Mutating an antibody Fv against a ribbon-helix-helix protein

The target is a ribbon-helix-helix domain-containing protein from Alphaproteobacteria.

Target sequence: MPGPVKRSVMIAGHSTSISLEPPFWDALVAAARAEDIPLNALVAQIDADRVLDPDPPNLASAIRVWLFERACRSQ

Starting Fv, numbered sequentially along each chain: VH: QVQLVQSGAEVKKPGASVKVSCKAFGYTFTDSSIHWVRQAPGQGLEWVGWIYIEDGHTNYAQKFQGRVTMTRDTSISTAYMELSRLRSDDTAVYYCARAEFGKRYLDIWGQGTMVTVSS VL: DIQMTQSPSSVSASVGDRVTIACRASESILFYLNWYQQRPGKAPQLLIYAASHLQSGVPSRFSGSGSGTDFTLTINSLQPEDFATYYCQQYDRSPLTFGGGTKLEIK

Co-folded model of the target and the binder:
């Protein structure tokens, strides 16, 4: 399993760094395509949900969990 | 103050097109998306689609794909929805509504635009 | 598409009553659910997002709960201004879909 790769994404004018393993990055890109939204908009959606928690996980962790939950839901 | 102001009511014949405008005030328009939601008389709410304002990316409900076009003009902070090949069951109030960047919950709504399609 | 079913379609209640409104999704939407209030002749207004988070300015007598497929809006101690139609809406995936609405009427 390849290790995490650091990539930058622009969120509301801010460059945000995300370290994700290539399979998670590829799944994130595929999810953005499936929802027909820009990748940075999808990341911003996940980030907005992340900060609802008073002790939020880091963004990479939130993305992995989001992708896992999406994969586990039927249909 | 933050608000969305829509264009006035329209009366159209079947087969025509309508273009509704939605002007934003009091916030950074490019840091948002605009959703369009319609409500037929006495009925519930129906999502038509959205436009991401910064780059103009759109997403339409399948029901409207091929008939709806959403655009924006960032120089005047205005979003547009054009619906073509109108039929009587397109008669509804059409709302524009804002979601802040990264959000899909609609915290600011326009006043609505009544579009009546009758022969 | 995810279908959203609200019940009841209407409810009669008195000022001071506690009212609950149910919303069910056809498949899991986790917590990705909004509640809107629409007073007669007005645009909808956001009450609750992410199933349970009150929008700024919404009175604390409103609360939301649930996750997965089953969600509830609760209004404690109804006020005259609360007589309106309430809509749930999922935002888990496109197309965004609304429940059919629940009309809350004065008894």
């Amino acid at each position: 399993m390849p290790g995490p790769v650091k990539r930058s994404v622009m969120i509301a004018g801010h460059s945000t760094s995300i370290s994700l393993e290539p399979p998670f990055w590829d799944a994130l890109v595929a999810a953005a395509r499936a929802e027909d939204i820009p990748l940075n908009a999808l990341v911003a959606q996940i980030d907005a949900d992340r900060v609802l928690d008073p002790d939020p996980p880091n963004l990479a962790s939130a993305i992995r969990v989001w992708l896992f939950e999406r994969a586990c839901r039927s249909q | 103050q933050v608000q969305l102001v829509q264009s006035g009511a329209e009366v159209k014949k079947p087969g025509a097109s309508v273009k509704v405008s939605c002007k934003a005030f009091g916030y950074t328009f490019t840091d948002s998306s605009i959703h369009w939601v319609r409500q037929a008389p006495g009925q519930g709410l129906e999502w038509v689609g959205w436009i991401y304002i910064e780059d103009g990316h759109t997403n339409y409900a399948q029901k409207f794909q091929g008939r709806v076009t959403m655009t924006r003009d960032t120089s005047i902070s205005t979003a547009y929805m054009e619906l073509s090949r109108l039929r009587s069951d397109d008669t509804a109030v059409y709302y524009c509504a804002r979601a802040e960047f990264g959000k899909r919950y609609l915290d600011i709504w326009g006043q609505g635009t009544m579009v009546t399609v009758s022969s | 598409d995810i279908q959203m079913t609200q019940s009841p379609s209407s409810v009669s209640a008195s000022v001071g009553d506690r009212v609950t409104i149910a919303c069910r999704a056809s498949e899991s939407i986790l917590f990705y659910l909004n509640w809107y209030q629409q007073r007669p002749g007005k645009a909808p207004q956001l009450l609750i997002y992410a199933a349970s988070h009150l929008q700024s300015g919404v009175p604390s007598r409103f609360s939301g709960s649930g996750s997965g497929t089953d969600f509830t809006l609760t209004i404690n101690s109804l006020q005259p201004e609360d007589f309106a139609t309430y809509y749930c809406q999922q935002y888990d995936r496109s197309p965004l879909t609304f429940g059919g609405g629940t009309k809350l009427e004065i008894k």

Every structure here is predicted and every outcome comes from comparing modelled interfaces, so nothing is measured.

The first candidate changes K to L at VH position 103, in CDR-H3, and L to I at VL position 30, in CDR-L1. The lysine only grazes target A48, while the original leucine rests on target E69 and R73. The result is a predicted gain, and this candidate becomes the parent. VH L103 lies against target A44, Q45 and A48, and VL I30 keeps its predecessor's partners. A nonpolar side chain plausibly suits this alanine-rich helix face better than a charged one, though the two mutations' effects cannot be separated.

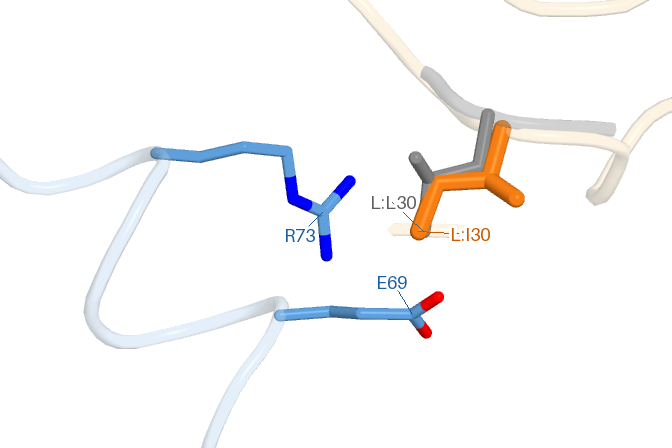
VL L to I at position 30 beside target E69 and R73, with the old side chain gray, the new one orange and target residues blue. Throughout, dashed lines are the polar contacts of just the one model drawn; the text counts only contacts that most of the models share.

Candidate 2 changes L to P at VH position 103, which covers target A44, Q45 and A48, and I back to L at VL position 30, against target E69 and R73. It scores below the parent. The VL contacts persist, but proline merely brushes target Q45. Lost packing and a more constrained loop backbone are likely causes.

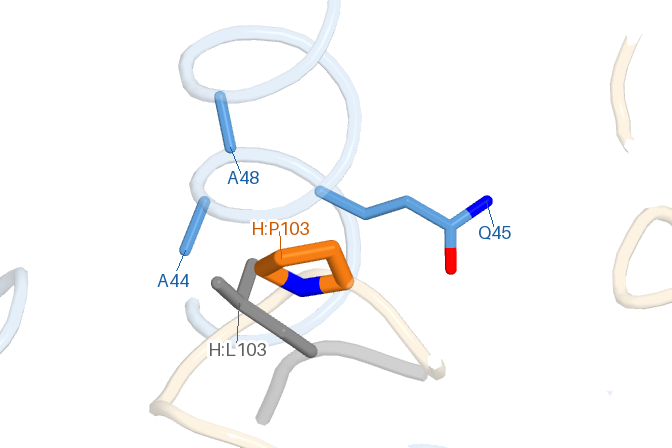
VH L to P at position 103, with target A44, Q45 and A48.

Candidate 3 changes Y to W at VH position 105, where the CDR-H3 tyrosine hydrogen-bonds to target Q45 and D49. The modelled interaction gets stronger, and the mutation is carried forward. Tryptophan gives up those bonds and settles on target A48 and L52. Burying this nonpolar stretch of helix under a larger ring appears to outweigh the lost polar contacts.

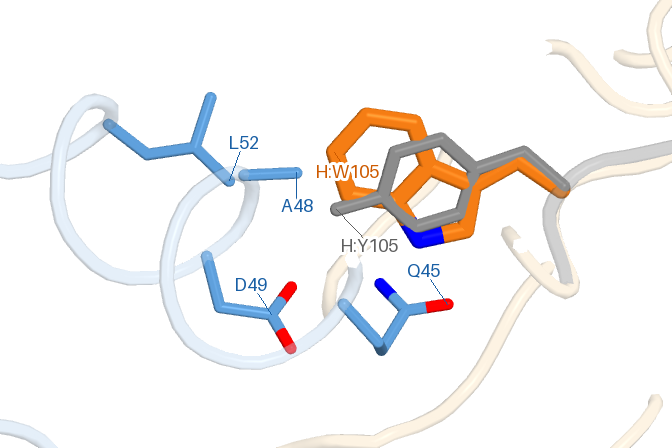
VH Y to W at position 105, with target Q45, A48, D49 and L52.

Candidate 4 pairs W to Y at VH position 105 with H to R at VL position 53, in CDR-L2. Both old residues touch target L52, and the tryptophan also covers target A48. A large predicted loss follows, with no reliable placement of the Fv on the target. Tyrosine was compatible with a defined complex in the first candidate, so suspicion falls on the arginine, a long, charged neighbour for a leucine.

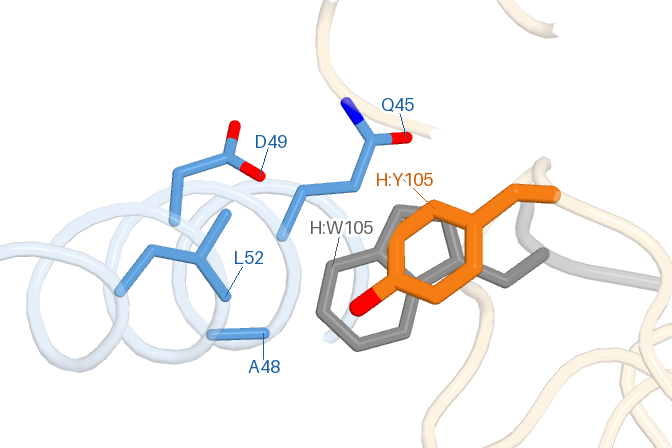
VH W to Y at position 105, with target Q45, A48, D49 and L52.

Candidate 5 changes F to N at VH position 101, in CDR-H3, and Y to R at VL position 32, in CDR-L1. The rings rest on target A12 and D49, respectively. It scores about level with the parent, which is retained. Asparagine still touches target A12, while arginine forms salt bridges with target D49 and E69 but approaches the positive target R73. Repulsion and losses elsewhere, including the salt bridge from VH R104 to target E35, may offset the new attraction.

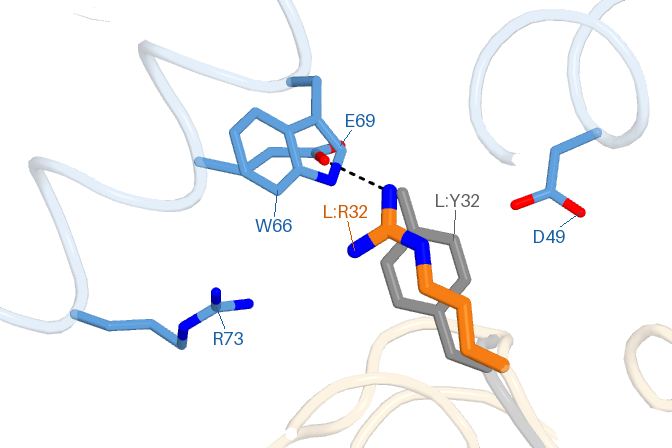
VL Y to R at position 32, with target D49, W66, E69 and R73.

Candidate 6 combines H to R at VH position 57, in CDR-H2, with I to W at VL position 29, in CDR-L1. The histidine hydrogen-bonds to the side chain and backbone of target D36 and leans on target P38, whereas the isoleucine hardly reaches target R73. The candidate scores far below the parent and yields no trustworthy complex. Arginine may spoil the close fit to the target loop, or tryptophan may crowd its own loop.

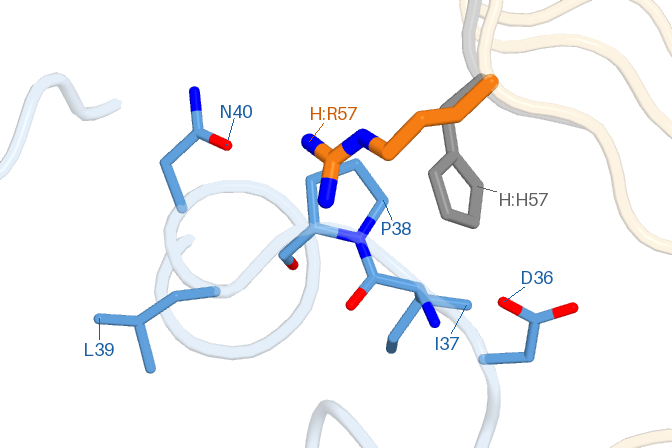
VH H to R at position 57, overlaid on the parent's pose, with target D36, I37, P38, L39 and N40.

Candidate 7 changes W to M at VH position 105, over target A48 and L52, and D to I at VL position 92, a CDR-L3 residue salt-bridged to target R73. The modelled interaction gets much weaker, and the binding geometry is uncertain. The mutations remove a broad ring and a charge pair, and either could be responsible.

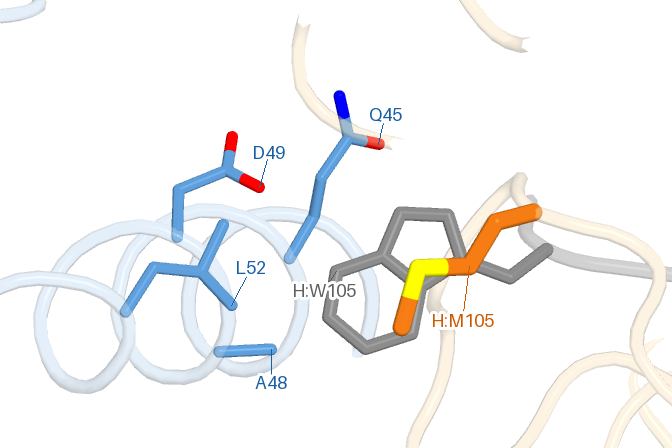
VH W to M at position 105, with target Q45, A48, D49 and L52.

Candidate 8 changes only R to M at VH position 104. This CDR-H3 arginine forms a salt bridge with target E35, and its backbone hydrogen-bonds to target Q45. The predicted loss is large, and no dependable arrangement emerges. Methionine cannot pair with glutamate, but candidate 5 loses that bridge at no net cost, so arginine may also help hold the loop in shape.

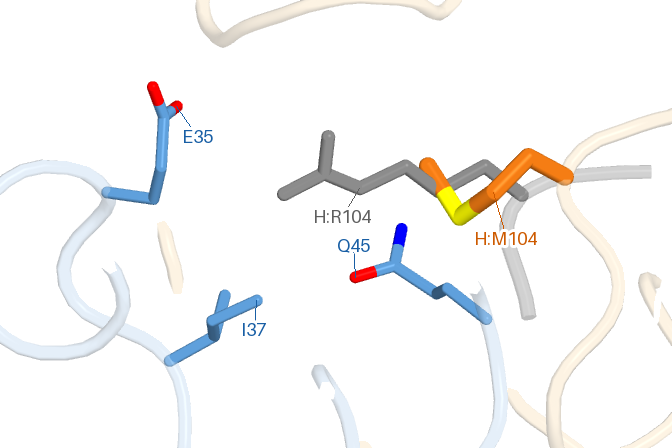
VH R to M at position 104, with target E35, I37 and Q45.

Candidate 9 changes N to Y at VH position 59, in CDR-H2, where asparagine hydrogen-bonds to target D36. It scores below the parent. Tyrosine lies against target E35 and D36 without making that bond, suggesting that these acidic residues are better served by a compact hydrogen-bond donor than by a ring.

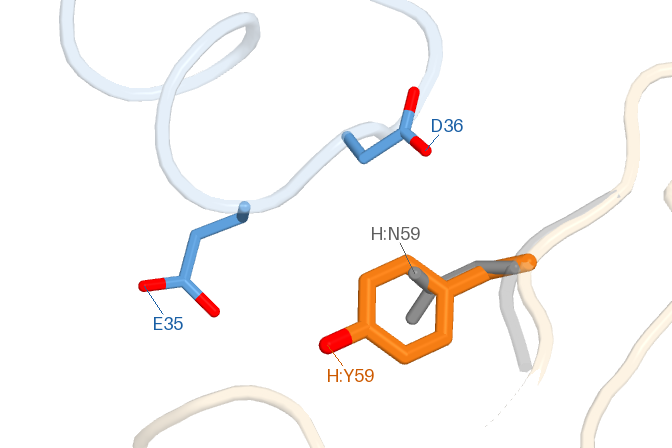
VH N to Y at position 59, with target E35 and D36.

Candidate 10 changes F to L at VH position 101, beside target A12, and L to Q at VH position 103, over target A44, Q45 and A48. The modelled interaction weakens sharply. VH L101 still meets target A12, but VH Q103 only skims target A48, and VH W50 and H57 lose some contact with the target loop. Polar glutamine probably suits the alanines poorly, although the other mutation may contribute.

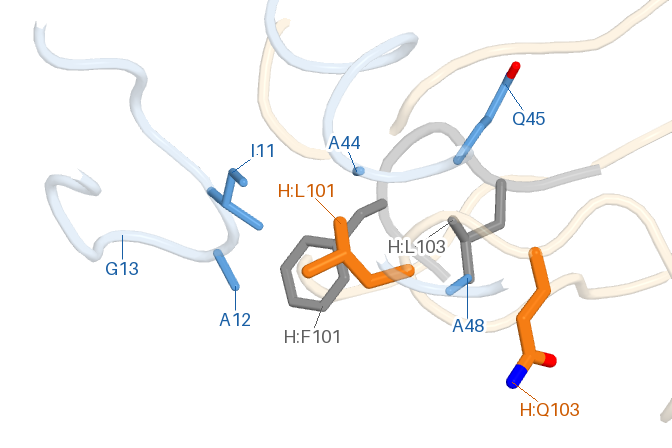
VH L to Q at position 103 and F to L at position 101, with target I11, A12, G13, A44, Q45 and A48.

Candidate 11 changes L to G at VH position 103, again replacing the residue over target A44, Q45 and A48. This brings a large predicted loss, with no convincing docked structure. As a lone mutation, it gives direct evidence that the leucine matters. Glycine presumably leaves the helix face uncovered and makes CDR-H3 more flexible.

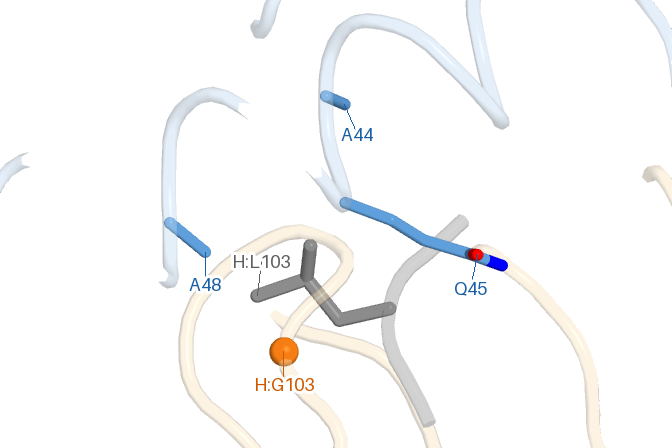
VH L to G at position 103, with target A44, Q45 and A48.

Candidate 12 changes Y to F at VL position 91, in CDR-L3. The tyrosine sits against target Q45 and D49 and hydrogen-bonds to the latter. The candidate falls far below the parent. Phenylalanine holds no consistent target contact, and several VH contacts shift. Since only a hydroxyl is removed, its bond to the aspartate likely anchors the ring and helps orient the Fv.

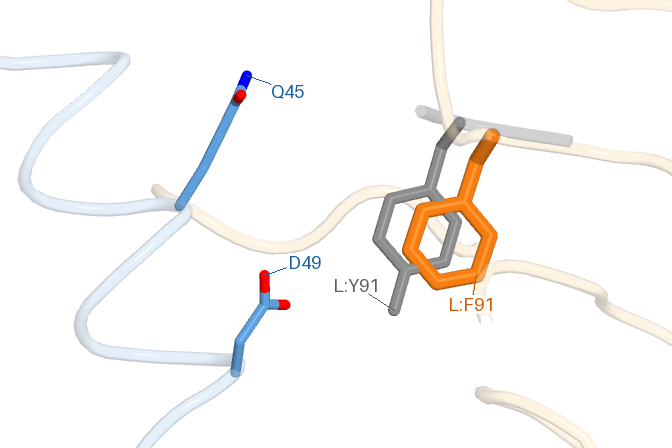
VL Y to F at position 91, with target Q45 and D49.

Candidate 13 changes R to F at VL position 93, where the CDR-L3 arginine touches target E35 but lies near the like-charged target R73. The modelled interaction is essentially unchanged, so the parent stays. Phenylalanine rests against target R70 and R73. Relief from repulsion may roughly balance the lost glutamate contact.

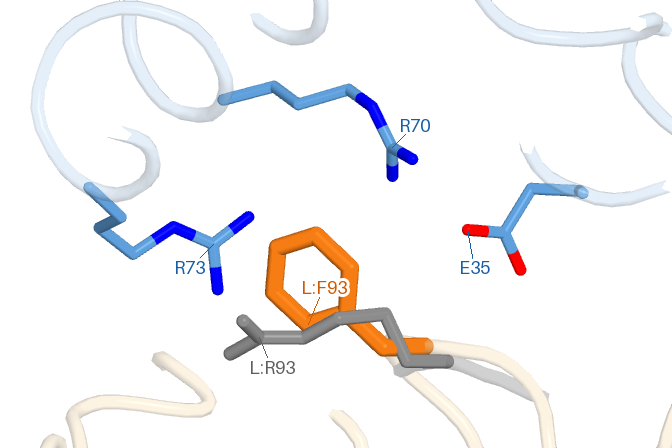
VL R to F at position 93, with target E35, R70 and R73.

Candidate 14 joins W to N at VH position 105, over target A48 and L52, with I to D at VL position 29, which just grazes target R73. The outcome is a large predicted loss, leaving the Fv's placement unresolved. Asparagine offers little nonpolar surface, and aspartate may disturb the packing of CDR-L1, but no contacts are available to distinguish these explanations.

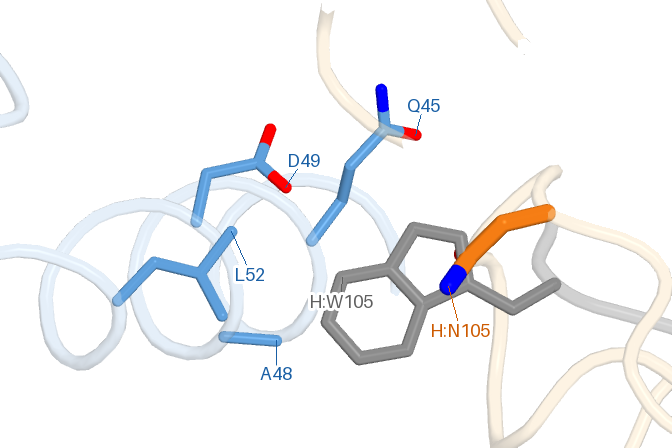
VH W to N at position 105, with target Q45, A48, D49 and L52.

Candidate 15 changes D to Y at VH position 55, a CDR-H2 residue in only glancing contact with target P38. It scores far below the parent, and the complex cannot be modelled with confidence. So slight a contact does not explain the result. The aspartate might instead support the turn of its own loop.

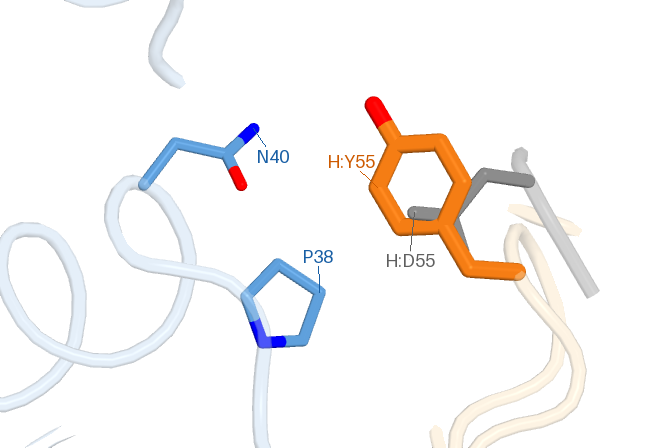
VH D to Y at position 55, with target P38 and N40.

Candidate 16 changes R to H at VH position 104, replacing the residue that pairs with target E35 and bonds through its backbone to target Q45. The modelled interaction becomes far weaker, with no settled binding mode. Histidine is shorter and mostly neutral. Together with the methionine result, this suggests that the position needs arginine's combination of reach and charge.

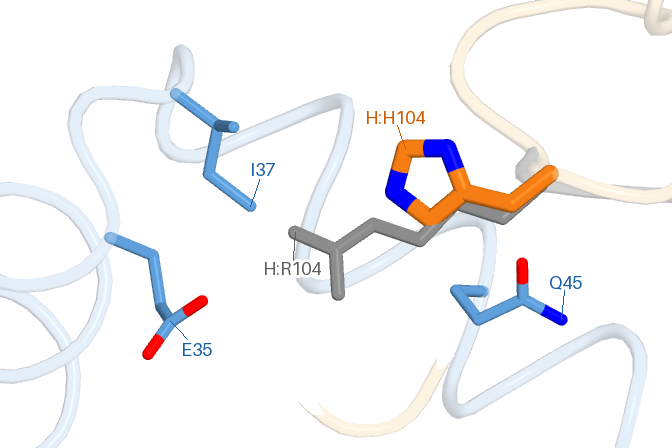
VH R to H at position 104, overlaid on the parent's pose, with target E35, I37 and Q45.

Candidate 17 changes Y to M at VH position 52, in CDR-H2, and Y to R at VL position 49, in the framework. The VH tyrosine contacts target P38 and hydrogen-bonds to target N40, while the VL tyrosine rests on target L52. It scores above the parent and replaces it. Methionine fits against target P38 and A41, whereas arginine scarcely reaches target L52. VH E54 now bonds to target N40, VH D31 meets target A12, and VH F101 touches target I11. Flexible methionine may let the VH loops seat better, though neither mutation is tested alone.

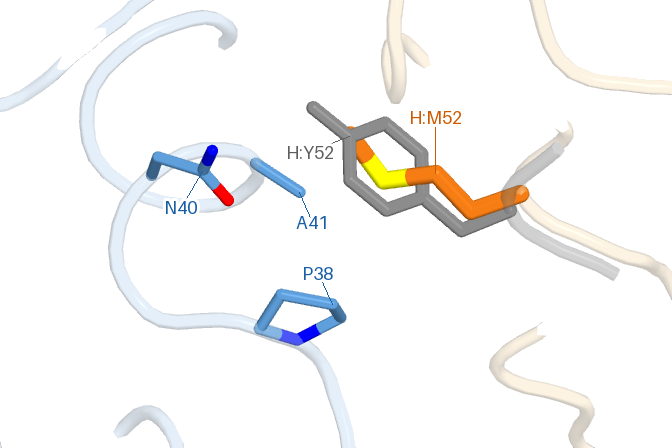
VH Y to M at position 52, with target P38, N40 and A41.

Candidate 18 changes Y to K at VL position 32, which lies against target D49, and D to S at VL position 92, the salt-bridge partner of target R73. The result is a predicted loss. Lysine only brushes target D49 and W66, serine makes a neutral hydrogen bond to target R73, and VH R104 loses its bridge to target E35. Reduced packing and weaker charge pairing may both contribute.

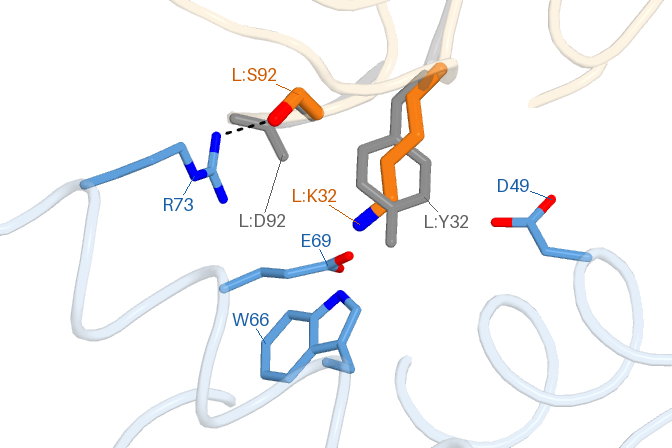
VL Y to K at position 32 and D to S at position 92, with target D49, W66, E69 and R73.

The best design overall is candidate 17, which scores far above the start and has a confidently predicted interface. Its accumulated mutations give VH M52, L103 and W105, and VL I30 and R49.

Final sequence: VH: QVQLVQSGAEVKKPGASVKVSCKAFGYTFTDSSIHWVRQAPGQGLEWVGWIMIEDGHTNYAQKFQGRVTMTRDTSISTAYMELSRLRSDDTAVYYCARAEFGLRWLDIWGQGTMVTVSS VL: DIQMTQSPSSVSASVGDRVTIACRASESIIFYLNWYQQRPGKAPQLLIRAASHLQSGVPSRFSGSGSGTDFTLTINSLQPEDFATYYCQQYDRSPLTFGGGTKLEIK

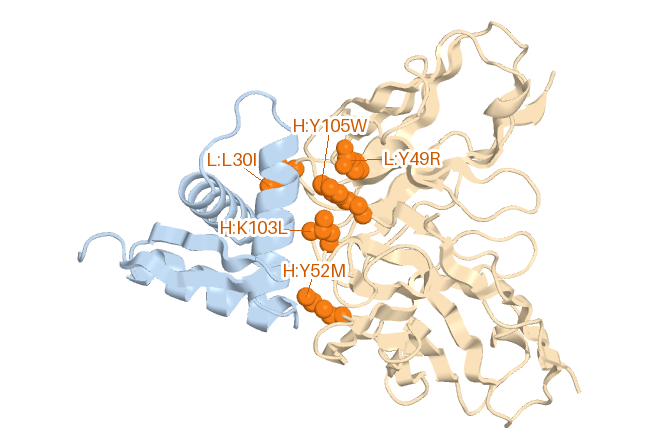
The whole final complex, with the target pale blue, the binder pale orange and side chains that differ from the start as orange spheres.

The predictions favor nonpolar cover for the target helix face bearing A44, A48 and L52, supplied by leucine at VH 103 and tryptophan at VH 105. Around that patch they favor specific polar partners, most clearly arginine at VH 104 near target E35 and the hydroxyl of VL Y91 for target D49. Aspartate at VL 92 appears to suit target R73, although that evidence comes from paired mutations.

Along the target loop from D36 to P38, the favored arrangement keeps VH H57 and N59 as hydrogen-bonding partners, with VH W50 and M52 providing packing. There is more freedom at VL 93, which accepts phenylalanine, and at VH 101 and VL 32, which tolerate asparagine and arginine together.

The predictions disfavor glycine at VH 103, and probably proline or polar residues there, along with methionine or histidine at VH 104, phenylalanine at VL 91, and tyrosine at VH 55 or 59. Arginine at VL 53 also looks costly. Even a residue that hardly touches the target, such as VH D55, can matter greatly to the modelled interaction.